The starting design is a 112-residue nanobody (VHH) set against a peptidyl-prolyl cis-trans isomerase from Chishuiella changwenlii.

Target sequence: MGVAELLQKRKKELAEKNAAEGLAFREAFKQNENVIETPSGLLYEIITKGDGVMPVMSDTVLCHYHGTNINNEVFDSSVQRKKPAAFPLENVIKGWAEGVLLMPVGSKYRFVINPELGYKNREISKELGPQSTMIFEIDLLGIL

Starting nanobody: EVQLVESGGGLVQAGGSLRLSCVASGITVSRSMLAWYRQPPGNERDWVATISSIMIDYADSVKGRFTVSRDNAKNTLYLQMNSLEPEDTATYYCWDVNRDIWGQGTLVTVSS

Computed backbone of the complex, before any changes:
């Protein structure tokens, strides 16, 4: 078995583990009465509901965000960088775009994003391997 | 618009070194989560390394041999590849993780 075949086997094993653990997490999460499921399977809860305008798909939004895996290990955080980030919604993953479109400016939501709405089989880091479920807290600060 | 342009690929002998560059426009490299991926001939893209303001991480297959770094003045991400092996032969891509934007890739061929 060559090096490429060994790496693919490891990736497949990680993907299966992450998919199973992520599914269990999402099934438990959606039993909470404050959690809303969209038709795509995106799960979210409203932490703070703002009263601003709703973004559209062509917008660039300004956010603070904090992203973890299901074990609360951080893989990316504008909050830890102490600097908000701007994102064209048409260029982000499906779950982010769908989620932010639900948010009036001034809102803070928590999203639980299944792999099909996220990075699927792509690895980002050891904390976010193939078929990972992601947890994002997003604070929508404005539309640019 | 956001653009990522890789360069620095080429033919190198096993045991050699090569530095890849990814020049970014439309984003600030120091505040972005960026990754290197590689696609060996006939295979899927594989993760190589990720860098952000809070972390740097490497795939086990390259740890100790490859180093990712940034030059904020040039808005450029680098991949320093040392102790290259024929198995490192691939097209290498730069990726803006959060915007899901890829560069065009740069080919690295490692001959035995």

Nothing here has been assayed: the structures and all effects on binding are a model's predictions. Residues are numbered sequentially along each chain, not by an antibody scheme.

The nanobody uses all three CDR loops and part of its framework. Its Tyr37, Trp47, Thr50 and Asp57 hydrogen-bond to the backbone of a target loop running from Glu123 to Lys126. In CDR3, Trp95 and Val97 rest on target Tyr119 and Ile124, Asn98 and Arg99 lie against target Phe87, and Asp100 pairs with target Arg122. Arg31 and Met33 of CDR1, with Ser53 and Ile54 of CDR2, face the target's stretch from Val74 to Lys83.

## Round 1: I54S

The CDR2 mutation I54S greatly improves predicted binding. Isoleucine lies against target Val74 and Asp76, but its side chain cannot form hydrogen bonds. Serine gives up Val74, stays against Asp76, and hydrogen-bonds to the target's Gln80 and the backbone of its Ser77. Binder Ser52 also settles against Asp76. The site probably suits a side chain that can satisfy these polar groups. I54S is carried forward.

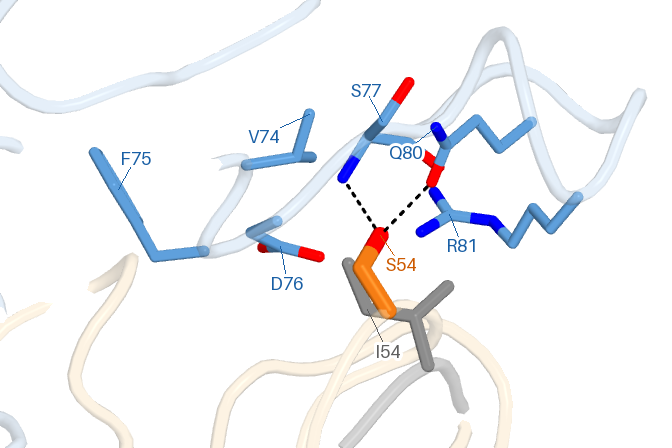
I54S near target Val74, Asp76, Ser77 and Gln80, with the old side chain in gray, the new one in orange and target residues in blue. Dashes in these pictures mark polar contacts in a single prediction; the text goes by what most predictions agree on, which may be fewer bonds.

## Round 2: R31E

R31E, a charge reversal in CDR1, is favored by the calculation. Arginine touches target Arg81 and Lys83, bringing its positive charge close to the lysine's. Glutamate touches both too and forms a salt bridge with Lys83, although a backbone hydrogen bond to Arg81 is absent from this model. Turning repulsion into attraction is the likely gain. The best design so far is now I54S+R31E.

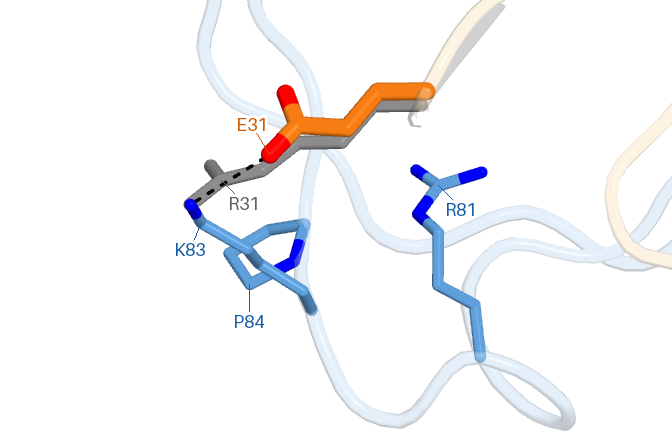
R31E beside target Arg81, Lys83 and Pro84.

## Round 3: S52R

With S52R in CDR2, predicted binding is sharply reduced. Serine hydrogen-bonds to the backbone of target Phe75 and fits against Asp76. Arginine keeps that bond and even adds a salt bridge to target Glu127. However, binder Glu31 and Thr50 lose their packing against target Arg81 and Ile124, and binder Ser54 loses its bond to Ser77. The long side chain seems to unsettle its neighbors, so Ser52 stays.

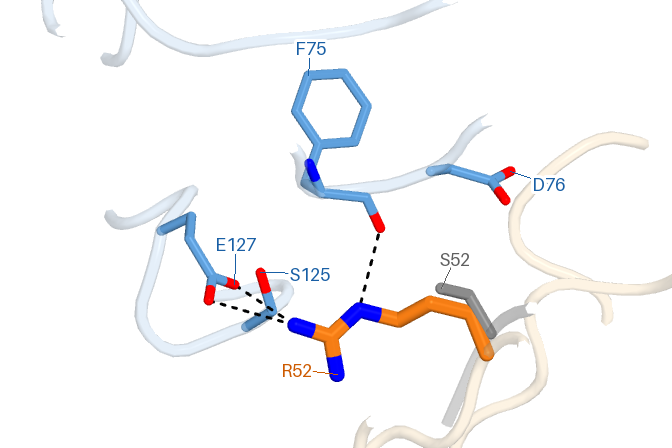
S52R with target Phe75, Asp76, Ser125 and Glu127.

## Round 4: E31G

The calculation disfavors E31G. Glycine makes a backbone hydrogen bond to target Arg81, but has no side chain to lie along Arg81 and Lys83 or to pair with the lysine. Binder Met55 also loses touch with target Ser125. This suggests that the glutamate, which is retained, contributes something of its own beyond removing a positive charge.

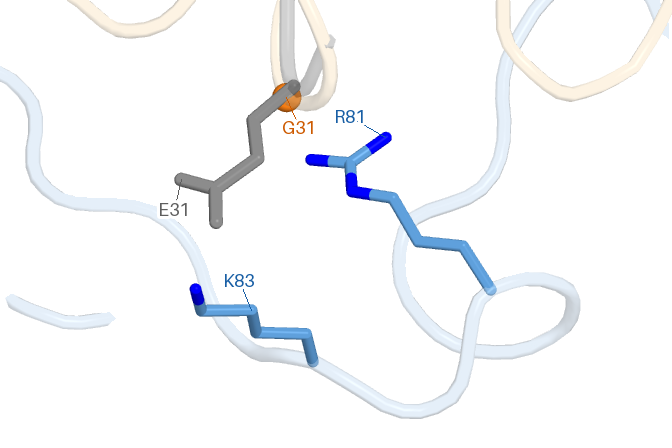
E31G facing target Arg81 and Lys83.

## Round 5: R99Q

In CDR3, R99Q reduces predicted binding. Arginine extends across target Phe87 and Asn91 and hydrogen-bonds to the backbone of Ala86. The shorter glutamine engages only Asn91, through contact and a new hydrogen bond, while binder Val97 slips off target Ile124. The new bond apparently does not repay those losses, and the mutation is dropped.

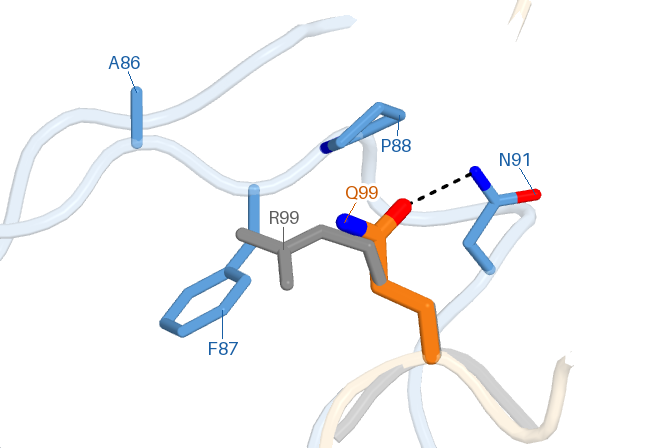
R99Q near target Ala86, Phe87 and Asn91.

## Round 6: S52T

S52T is strongly disfavored by the calculation. Threonine adds just a methyl group, yet it only grazes target Phe75, without serine's backbone hydrogen bond or its contact with Asp76. Binder Glu31, Trp47 and Thr50 also lose packing against target Arg81, Lys126 and Ile124, respectively. A branch so close to the backbone probably does not fit here, showing how disruptive a conservative mutation can be. Serine is kept.

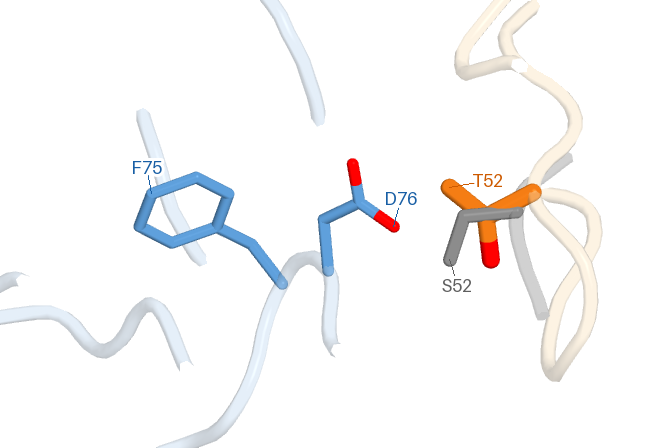
S52T next to target Phe75 and Asp76.

## Round 7: R99N

Predicted binding is greatly reduced by R99N. The calculation cannot place this variant on the target reliably, so its contacts cannot be interpreted. Asparagine may be too short to reproduce arginine's reach to target Ala86, Phe87 and Asn91, but that is an inference from chemistry. Arg99 remains.

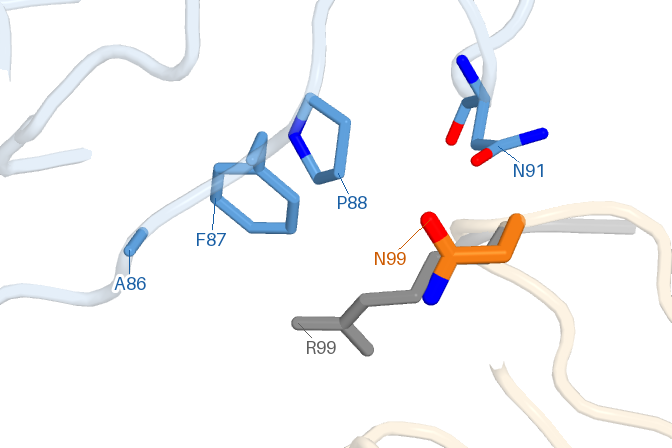
R99N, with the variant laid onto the earlier design's pose, near target Ala86, Phe87 and Asn91.

## Round 8: N98M

N98M, in CDR3, improves predicted binding. Asparagine hydrogen-bonds to target Asp76 and touches Phe87. Methionine gives up the bond and reaches into a cluster of target aromatic rings: Phe87, Trp96 and Phe136. A flexible, nonpolar side chain plausibly suits this pocket better than a short amide, and Asp76 finds another hydrogen-bond partner in binder Ser53. The best design so far becomes I54S+R31E+N98M.

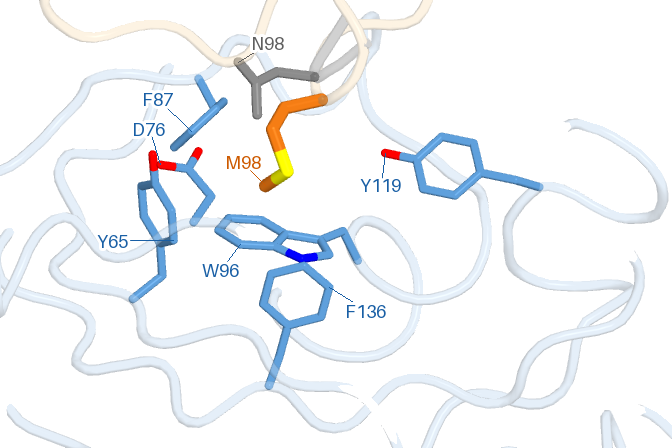
N98M among target Asp76, Phe87, Trp96 and Phe136.

## Round 9: D57L

The calculation strongly disfavors D57L in CDR2. Aspartate lies against target Ser125 and Lys126 and holds the lysine twice, by a hydrogen bond to its backbone and by a salt bridge. Leucine can make neither and keeps only the Ser125 contact. Binder Glu31, Trp47 and Thr50 lose packing as well. Asp57, which stays, appears to help fasten this target loop to the nanobody.

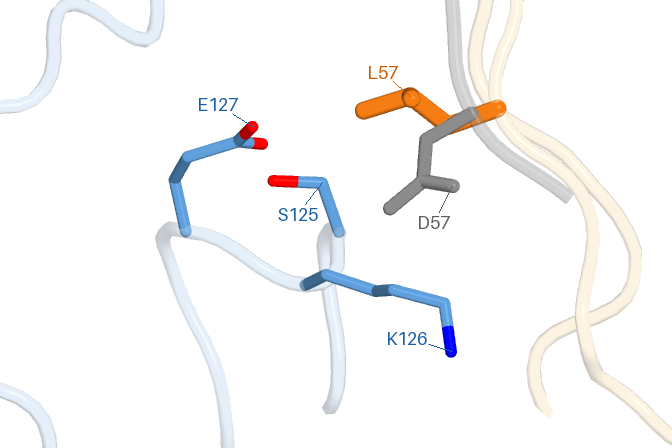
D57L alongside target Ser125, Lys126 and Glu127.

## Round 10: R99W

With R99W, predicted binding is reduced. Tryptophan covers target Phe87 and Pro88, and binder Trp102 gains a contact with target Arg122. Arginine's bond to the Ala86 backbone and its contact with Asn91 disappear, however, as do hydrogen bonds from binder Ser53 and Tyr58. Aromatic bulk seems an incomplete substitute for a long side chain with a polar tip, and arginine is retained.

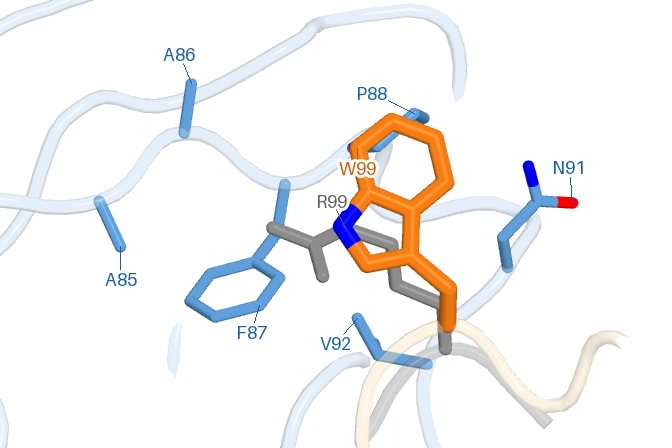
R99W with target Ala86, Phe87, Pro88 and Asn91.

## Round 11: Y58R

Y58R in CDR2 leaves predicted binding essentially unchanged. Both residues hydrogen-bond to target Lys126 through their own backbone, which probably explains why the side chain matters little. Binder Lys63 no longer sits near the like charge of Lys126, but this brings no evident benefit. The mutation is not kept.

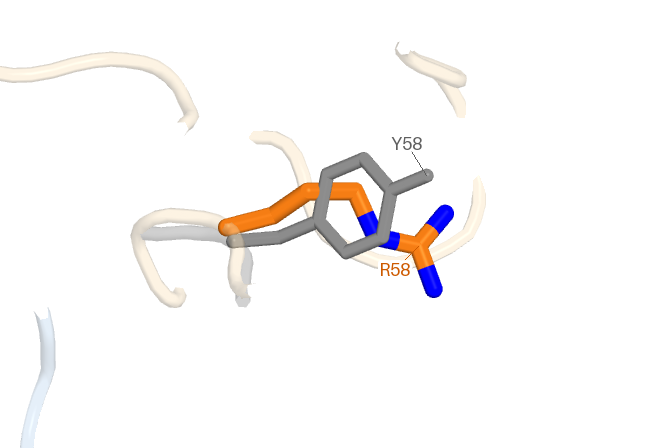
Y58R, with no target residue close enough to be drawn.

## Round 12: S54N

The calculation is about neutral on S54N. Asparagine makes the same hydrogen bonds as serine, to target Gln80 and the Ser77 backbone, and touches Val74 as well as Asp76. Binder Ser53 meanwhile loses its bond to Asp76. The similar result for two polar residues suggests that hydrogen bonding, more than small size, sets them apart from isoleucine. Ser54 stays.

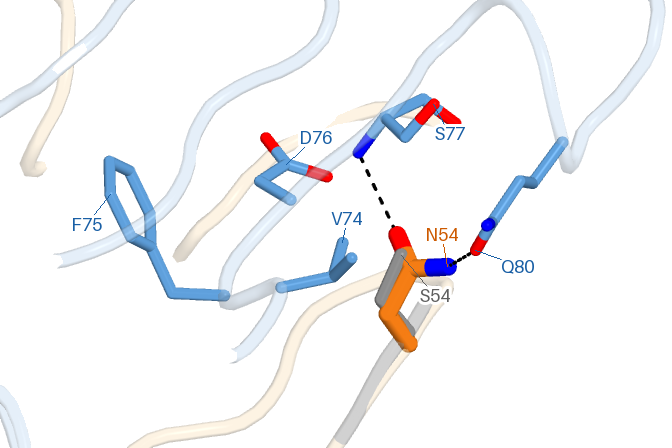
S54N near target Val74, Asp76, Ser77 and Gln80.

## Round 13: D57F

D57F reduces predicted binding by a wide margin. Like leucine, phenylalanine touches target Ser125 but forfeits both polar links to Lys126. Binder Trp47 also leaves Lys126, and binder Ser54 loses its hold on target Asp76 and Ser77. Two differently shaped nonpolar residues fare alike, pointing to aspartate's charge and hydrogen bonding as what matters. The aspartate is kept.

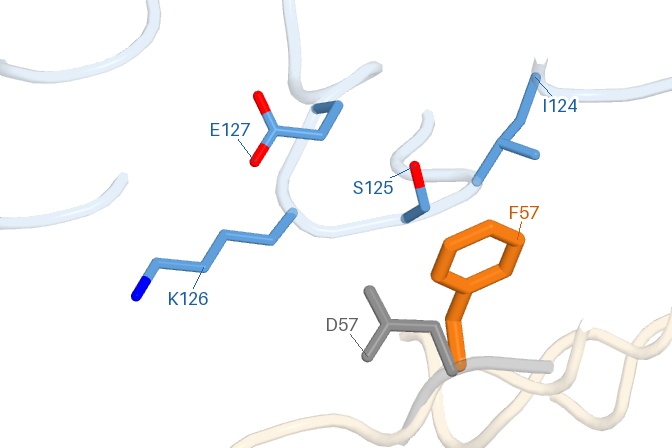
D57F beside the target loop from Ile124 to Glu127.

## Round 14: E31D

After E31D, predicted binding is about the same. Aspartate preserves glutamate's contacts and forms salt bridges with both target Arg81 and Lys83. Elsewhere, binder Met98 gains a contact with target Tyr65, while binder Ser53 and Ser54 lose contacts with Asp76, so the changes may cancel. Either acid seems to suit this basic patch, and Glu31 remains.

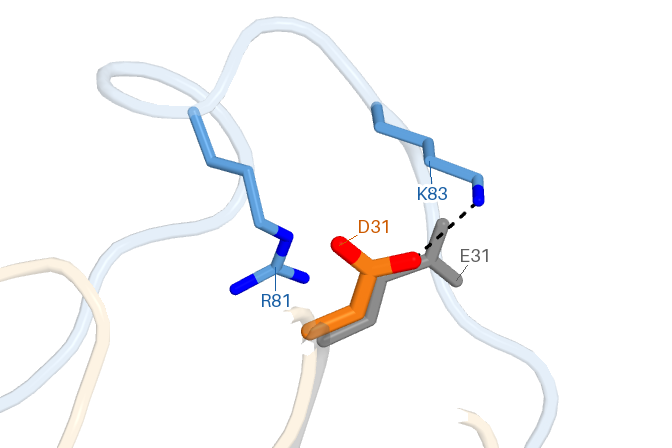
E31D opposite target Arg81 and Lys83.

## Round 15: I101Q

I101Q in CDR3 is neither clearly favored nor disfavored by the calculation. Isoleucine and glutamine each only brush target Asn91, and no other contacts change. There is probably little to gain or lose at this edge of the interface. The best design so far keeps Ile101.

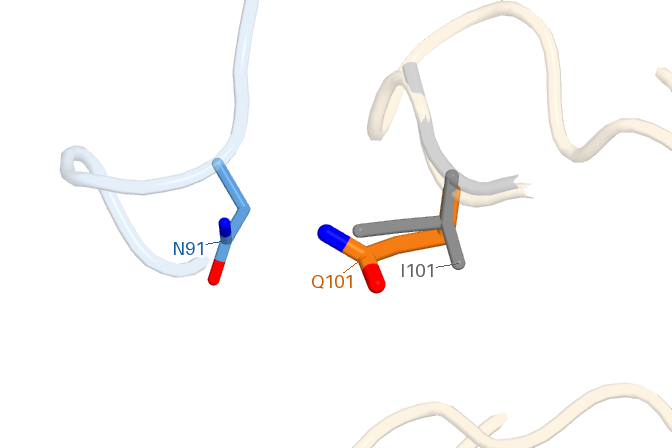
I101Q near target Asn91.

## Round 16: S52Y

Predicted binding is greatly reduced with S52Y. Tyrosine leans on target Phe75 but lacks serine's hydrogen bond to that backbone and its contact with Asp76. Although binder Met98 picks up target Tyr65, binder Glu31, Trp47 and Thr50 lose the same packing as with threonine. Arginine, threonine and tyrosine differ in chemistry but are all larger than serine, so crowding is the likely common cause. Ser52 is retained.

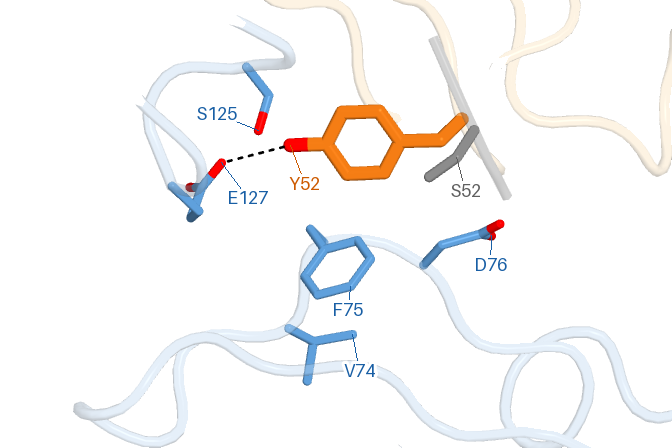
S52Y with target Phe75, Asp76, Ser125 and Glu127.

## Round 17: S30D

S30D in CDR1 makes no appreciable difference to predicted binding. Serine has only a glancing contact with target Arg81, and so does aspartate. Unlike the acid at neighboring position 31, this one forms no salt bridge, suggesting that a complementary charge needs the right placement to help. It is not carried forward.

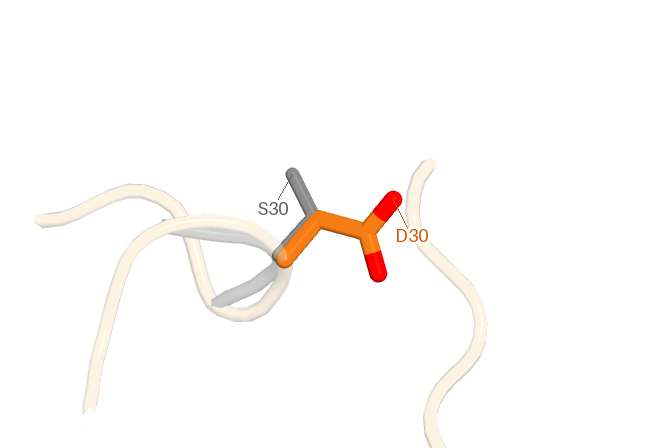
S30D, with no target residue near enough to appear.

## Round 18: S53G

The CDR2 mutation S53G is disfavored by the calculation. Serine hydrogen-bonds to target Asp76 and rests against Arg81, whereas glycine scarcely reaches Arg81. Binder Ser52 switches its hydrogen bond from the target's Phe75 backbone to Asp76, and binder Glu31 and Thr50 lose packing, though Met98 gains target Tyr65. Removing the hydroxyl, and perhaps loosening the loop, appears to rearrange the local network. Ser53 stays.

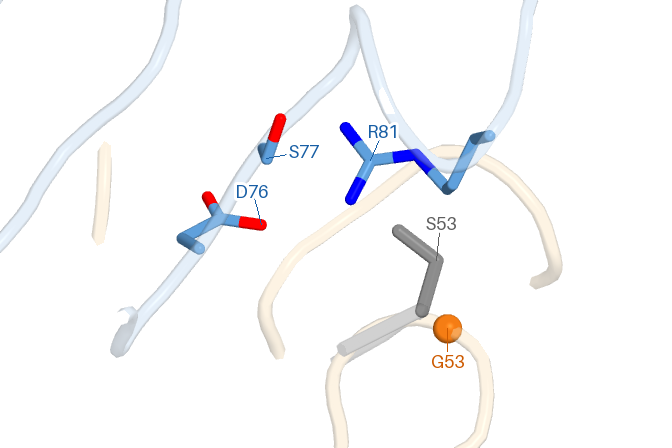
S53G beside target Asp76, Ser77 and Arg81.

## The resulting design and what the target wants

The best design overall is I54S+R31E+N98M. Its predicted binding is greatly improved over the start, and its interface is modelled with confidence.

Final nanobody: EVQLVESGGGLVQAGGSLRLSCVASGITVSESMLAWYRQPPGNERDWVATISSSMIDYADSVKGRFTVSRDNAKNTLYLQMNSLEPEDTATYYCWDVMRDIWGQGTLVTVSS

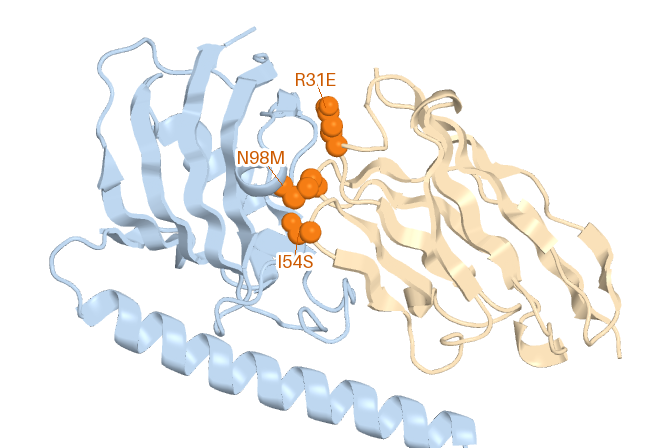
The whole final complex, with the target in pale blue, the binder in pale orange and the side chains that differ from the start as orange spheres.

The predictions favor a binder that holds the target's stretch from Tyr119 to Lys126 through packing, backbone hydrogen bonds and salt bridges. Aspartate at binder position 57 appears central to this. The binder's Tyr37, Trp47, Thr50, Asp60, Trp95, Val97 and Asp100 also make these contacts, although no mutation tests their importance.

Along the target's Phe75 to Lys83, the predictions favor compact polar residues in CDR2: serine at 52 and 53, and serine or asparagine at 54. They also favor either acid at binder position 31, facing target Arg81 and Lys83. In CDR3, they favor nonpolar methionine at 98 for the target's aromatic pocket, and arginine at 99 to span target Ala86, Phe87 and Asn91.

The choices to avoid, by the same predictions, are a larger residue at binder position 52, glycine at 31 or 53, arginine at 31, nonpolar side chains at 54 or 57, and an amide or tryptophan at 99. The mutations tried at 30, 58 and 101, whose side chains hardly engage the target, leave predicted binding about where it is.